The binder covers a surface of a putative acetyltransferase from Bacteroidota where helices bearing aromatic and aliphatic side chains meet a set of strands and loops, with several aspartates among them. All structures here are generated by a model, and each effect on binding is a prediction drawn from them rather than a measurement.

Target sequence: MKVQLDAIYLPVQMKSENIYPVNKTDYPRVIEVWEASVRATHHFLTEADIQFYKPLILDQYLDAVDLYCTKANGMISGFLGLSDGMVQMLFIHPDSRGLSIGKALLQFAVEKGVKKVDVNEQNQQAVGFYEHMGFVVTNRSEIDGSGKPYPILSMELS

The starting design is a helical minibinder of 64 residues: MTVVEAIREFAETPGAEVAADFRRRRGLGERPLTDRELILFMFSLITLDEDAADQVDEFLEENV

The predicted pose of the binder on its target:
Amino acid sequence: MKVQLDAIYLPVQMKSENIYPVNKTDYPRVIEVWEASVRATHHFLTEADIQFYKPLILDQYLDAVDLYCTKANGMISGFLGLSDGMVQMLFIHPDSRGLSIGKALLQFAVEKGVKKVDVNEQNQQAVGFYEHMGFVVTNRSEIDGSGKPYPILSMELS
Amino acid sequence: MTVVEAIREFAETPGAEVAADFRRRRGLGERPLTDRELILFMFSLITLDEDAADQVDEFLEENV
């Protein structure tokens, strides 16, 4: 009787971090995460801008996308907004950076078949993150409005 | 007027170029944007394009 050799490879990744749907009762915390994240990463938004946009996001924008989140110690630590085959939002609370939360959320988006994202070229950290995750630039927009806009990169999973 | 109505007017003038770019990036045709698409458009601008964000701010302050 011969013994068959089994596959010796372990799965590369067992599971993504636990990803939860966002309920409307979570919106106050979602906006806190957005607010903290953009203060840390979107320096062209002033405090007045942030306070102006918060009610618009809370009342209109969060309802326009499918929302998912990660949690640390029972608190939302990052969230993801998906629609139209695109990552519309991906925000990580600055206190939770370096914990691979962005990778977990993006992998979840990819598992749902989401393939596209837009990123400002000036945000080199985000560009590098998406490239590392297998996205490639497919288009580069330059808009000459009332100033010198930074190009918007359209990126797609290859 | 409402925020959505103001964004719709912005997308026609003075934001026609940024709206056309949004349509191109999202594979949208020439049809009028839906209310939901206008919300996505606004958020795209305020997070991705500093000059467009300033124009949207000014327009909304004047019309909302």

Each variant is made from, and compared with, the best design so far, called the parent sequence.

## Variant 1: R25E

What does reversing a charge in the binder's second helix with R25E do? It is predicted to be strongly deleterious. R25 forms a salt bridge with target D118 and lies against target I152, whereas the variant cannot be placed reliably on the target. Glutamate probably turns the attraction to D118 into repulsion.

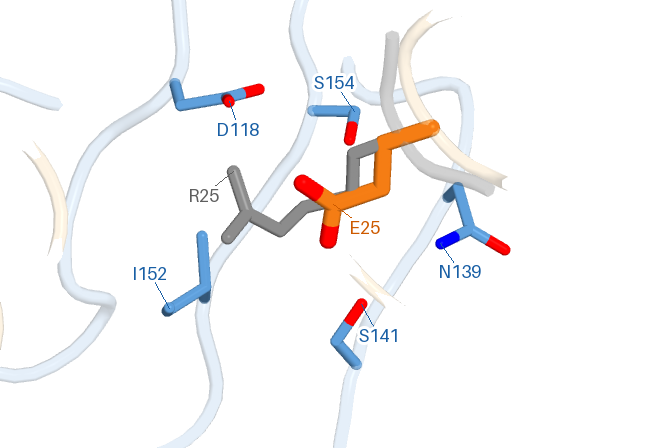
R25E laid onto the parent's pose near target D118 and I152, with the old side chain gray, the new one orange and target residues blue. Dashes in these pictures mark polar contacts in a single prediction; a bond that most other predictions lack is treated as absent in the text.

## Variant 2: V4L and L60V

How does the binder respond to the aliphatic exchanges V4L and L60V? The pair is predicted to be neutral. V4 only grazes target Q60, and L4 finds no steady partner, while either side chain at binder position 60 meets target F52. Both sites appear to tolerate a modest change in size.

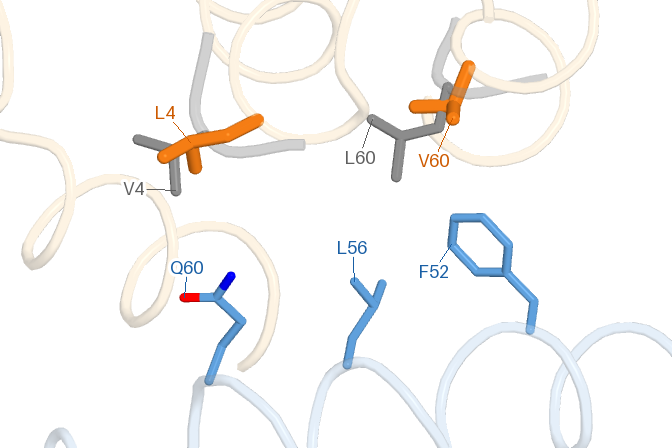
L60V and V4L with target F52, L56 and Q60.

## Variant 3: D57R

What does reversing a charge in the fourth helix with D57R do? It is predicted to boost binding. Binder D57 hydrogen-bonds to target Y53 but sits near the negative charge of target D49. Arginine forms a salt bridge with that aspartate, rests against target F52 and has a backbone hydrogen bond with Y53. Trading repulsion for attraction likely explains the gain, and D57R enters the parent sequence.

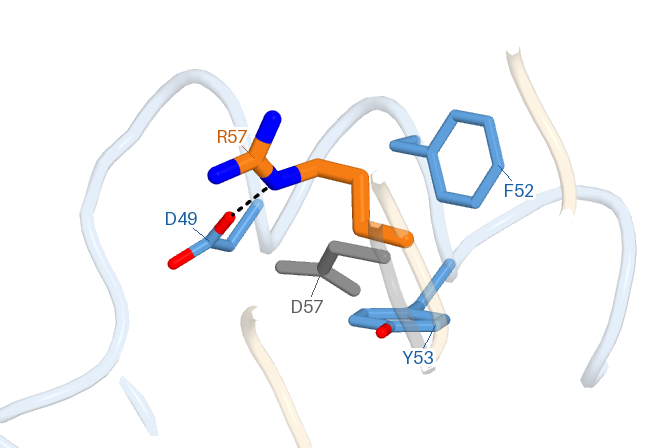
D57R with target D49, F52 and Y53.

## Variant 4: F43N and R57Q

What if F43N and R57Q put two amides into the interface? The modelled interaction gets weaker. F43, in the binder's third helix, touches target I57, Y61, M89 and F91, while asparagine reaches only Y61, adding a hydrogen bond there. Q57 replaces the salt bridge to target D49 with a hydrogen bond. Lost hydrophobic contact, lost charge pairing or both could be responsible.

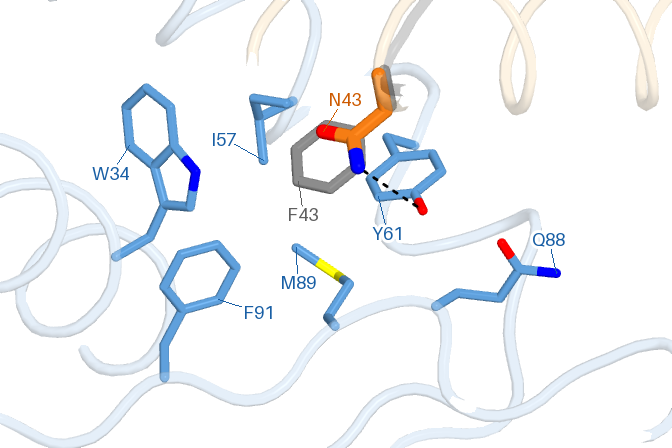
F43N with target I57, Y61, M89 and F91.

## Variant 5: R36M

How does R36M, in the third helix, compare with the parent sequence? It ranks lower. Arginine makes a salt bridge to target D84 and hydrogen bonds to target S83 and the backbone of A64. Methionine simply leans on A64. It is also long and flexible, but lacks the charge and hydrogen-bond donors this site seems to favor.

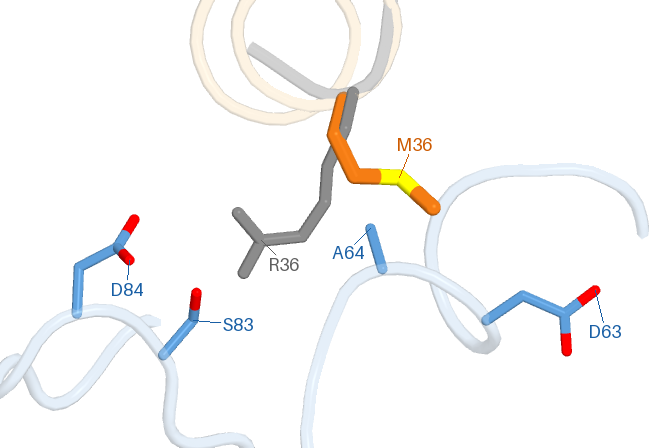
R36M with target A64, S83 and D84.

## Variant 6: R25Y and L48D

What follows from combining R25Y with L48D? Together they are predicted to destabilize the complex severely, and no dependable binding arrangement emerges. In the parent sequence, R25 pairs with target D118, and L48 nestles against target D118, V119, N120 and I152. Tyrosine cannot make the salt bridge, and aspartate would put a negative charge beside D118. Either could be costly, and their shares cannot be separated.

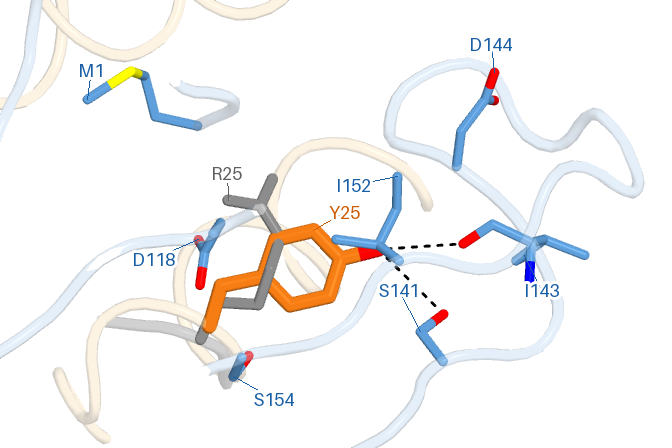
R25Y with target D118, I143 and I152.

## Variant 7: L40Q

What happens when L40Q makes a third-helix position polar? The mutation is predicted to diminish binding. Glutamine keeps leucine's contact with target Y61 and adds hydrogen bonds to target S83 and the A64 backbone, so contacts alone do not explain the drop. Perhaps those bonds fail to repay the cost of stripping water from the amide.

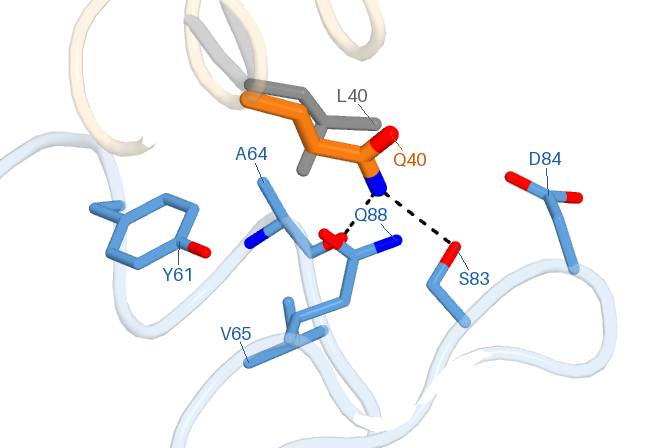
L40Q with target Y61, A64 and S83.

## Variant 8: M42A

What happens when M42A shortens a side chain in the same helix? The modelled interaction gets stronger, and M42A joins the parent sequence. Methionine lies against target L56, while alanine has no lasting target contact. Binder F43 now meets L56 instead of target M89 and F91, and binder V3 loses L56. Meanwhile, binder I39 and I46 gain target A64 and L45, respectively. Removing bulk may let the helix settle more favorably.

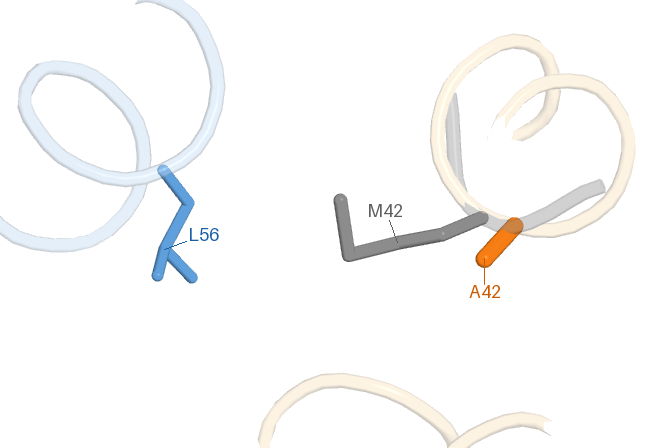
M42A with target L56.

## Variant 9: L48A and E61L

Where does a variant carrying L48A and E61L rank? It ranks far lower. Alanine keeps the backbone hydrogen bond to target N120 and touches target Y150, but gives up leucine's contacts with target D118, V119 and I152. Binder position 61 meets target F52 either way. The lost packing makes L48A the likelier cause, though it is not tested alone.

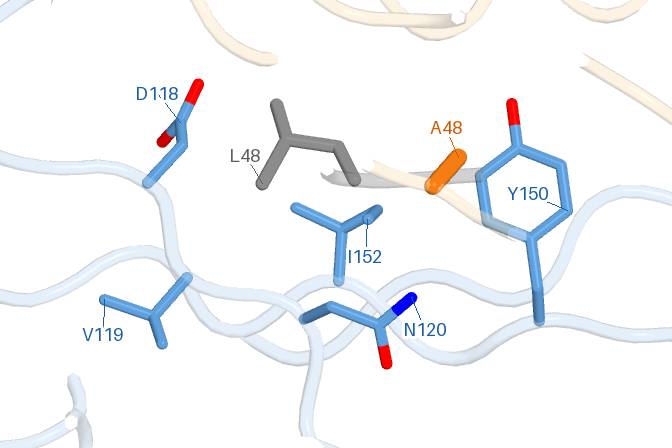
L48A with target D118, V119, N120, Y150 and I152.

## Variant 10: F43V and E50P

What is the joint effect of F43V and E50P? They are predicted to stabilize the complex, and both pass into the parent sequence. Valine retains phenylalanine's contacts with target L56, I57 and Y61. Proline, at the start of the fourth helix, keeps glutamate's contact with target F44 and adds target Y150, which binder D49 and D51 now also touch. Binder I46 gains target W34, although a few contacts elsewhere lapse. Proline often suits a helix's first turn and may steady this segment, but neither mutation can be credited separately.

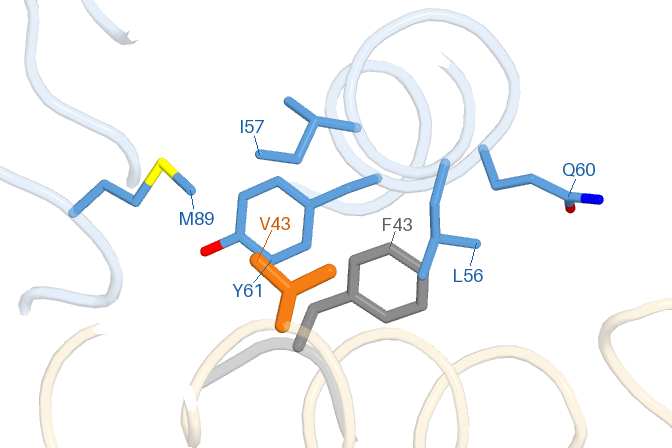
F43V with target L56, I57 and Y61.

## Variant 11: T47P and D54R

How do T47P and D54R affect the ranking? It stays about the same. T47 rests on target H42 and F91, whereas proline only brushes target H42 and N120. R54 removes a like-charge pairing with target D49 but scarcely reaches that residue. A loss and a gain may cancel, or both may be small.

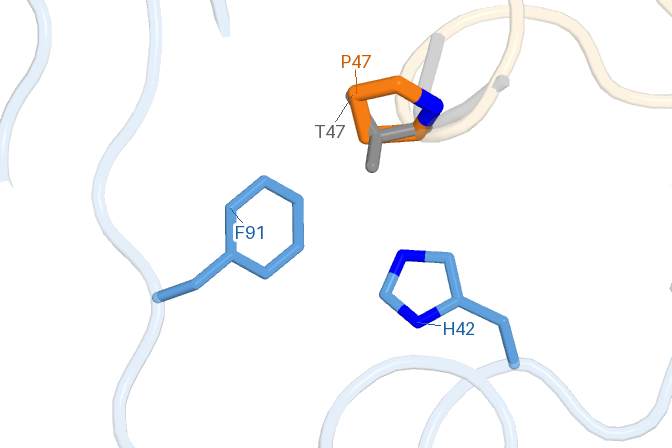
T47P with target H42 and F91.

## Variant 12: D49N

What comes of removing a charge from a binder loop with D49N? The mutation is predicted to be neutral. Both side chains lie against target Y150, suggesting that this contact needs no charge. A new hydrogen bond from binder D51 to Y150 brings no evident advantage.

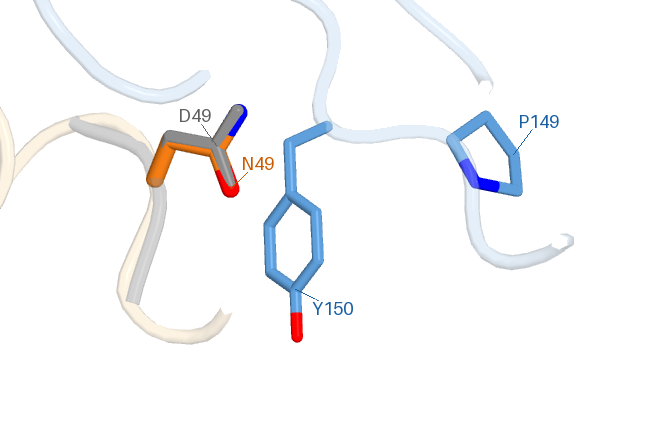
Binder D49N with target P149 and Y150.

## Variant 13: L40I

How does moving a side-chain branch with L40I play out? Predicted binding is essentially unchanged. Isoleucine preserves the contact with target Y61 and adds target V65, while binder R36 loses its hydrogen bond to target S83. Taken with L40Q, this suggests that hydrophobic character matters more here than exact shape.

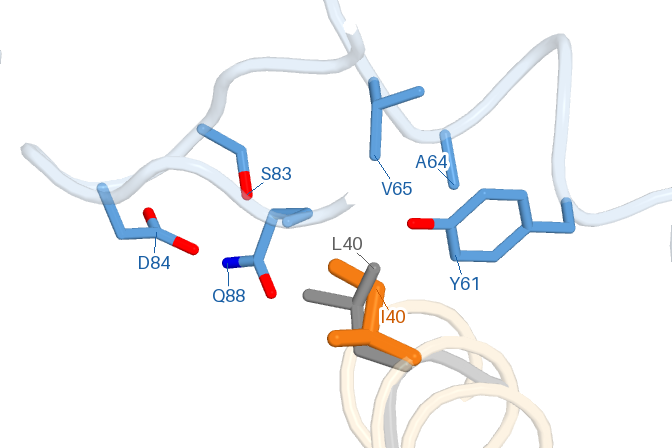
L40I with target Y61, V65 and S83.

## Variant 14: D54Y

What if D54Y places an aromatic ring on the fourth helix? The variant ranks about level with the parent sequence. Aspartate sits against the similarly charged target D49, while tyrosine hardly meets it. As with the variant containing D54R, relieving this repulsion yields no clear gain, so it is probably a minor burden.

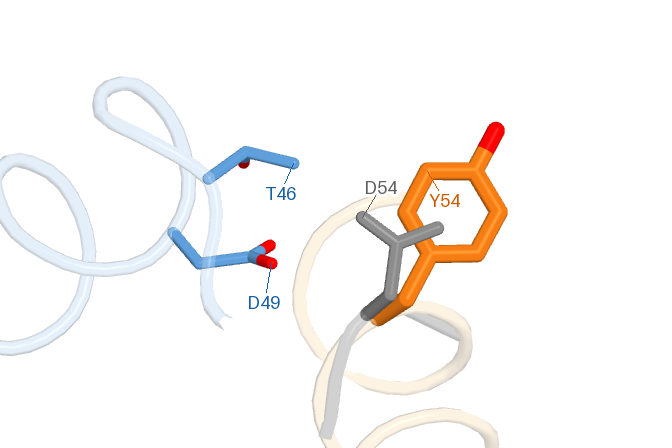
D54Y with target T46 and D49.

## Variant 15: I46K

What does adding a positive charge to the third helix with I46K do? It is predicted to diminish binding sharply. Isoleucine fits against target W34, L45 and Y53. Lysine keeps the latter two and forms a salt bridge with target D49, but loses W34. The penalty for bringing a charge into this hydrophobic patch likely outweighs the new ion pair.

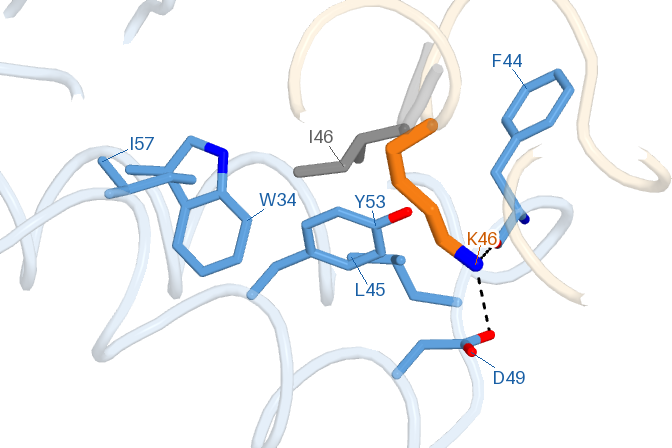
I46K with target W34, L45, D49 and Y53.

## Variant 16: I46L

How does I46L fare at the same position? The modelled interaction holds steady. Leucine reaches target W34, L45 and Y53 just as isoleucine does, consistent with a patch that accepts either nonpolar shape. The parent sequence keeps I46.

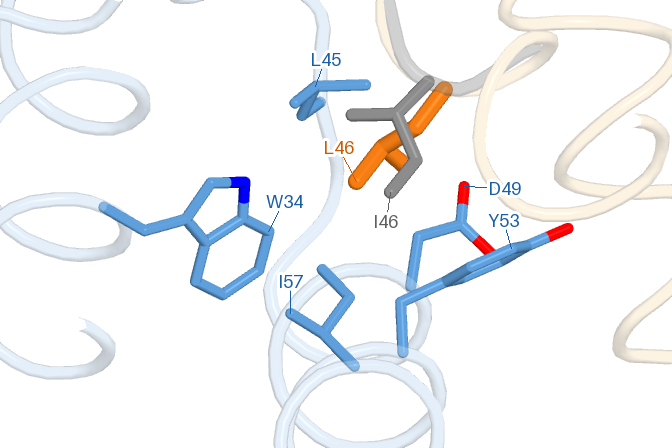
I46L with target W34, L45 and Y53.

## The resulting design

The best design overall is variant 10, which carries M42A, F43V, E50P and D57R. It ranks far higher than the start, and its interface is predicted with confidence.

Final sequence: MTVVEAIREFAETPGAEVAADFRRRRGLGERPLTDRELILFAVSLITLDPDAADQVREFLEENV

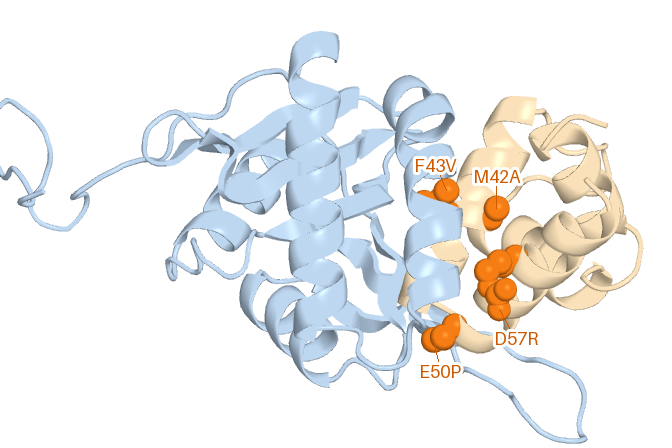
The whole final complex, with the target pale blue, the binder pale orange and side chains that differ from the start as orange spheres.

## What this target wants from a binder

The predictions favor a third helix that presents nonpolar side chains: leucine or isoleucine at binder position 40 against target Y61, and either at position 46 against target W34, L45 and Y53. Paired mutations suggest, less directly, a hydrophobic residue at binder position 43, where valine suffices, and leucine at 48 against the target's strands. Alanine is preferred to methionine at 42, and proline at 50 is favored in combination with V43.

Around that center, the predictions favor binder arginines facing target aspartates: R25 with D118, R36 with D84 and R57 with D49. Binder positions 4, 49, 54 and 60 appear tolerant of the replacements tried. The models argue against acidic residues at binder positions 25 and 57, losing the polar network of R36, and putting glutamine at 40 or lysine at 46, even when a new hydrogen bond or salt bridge results.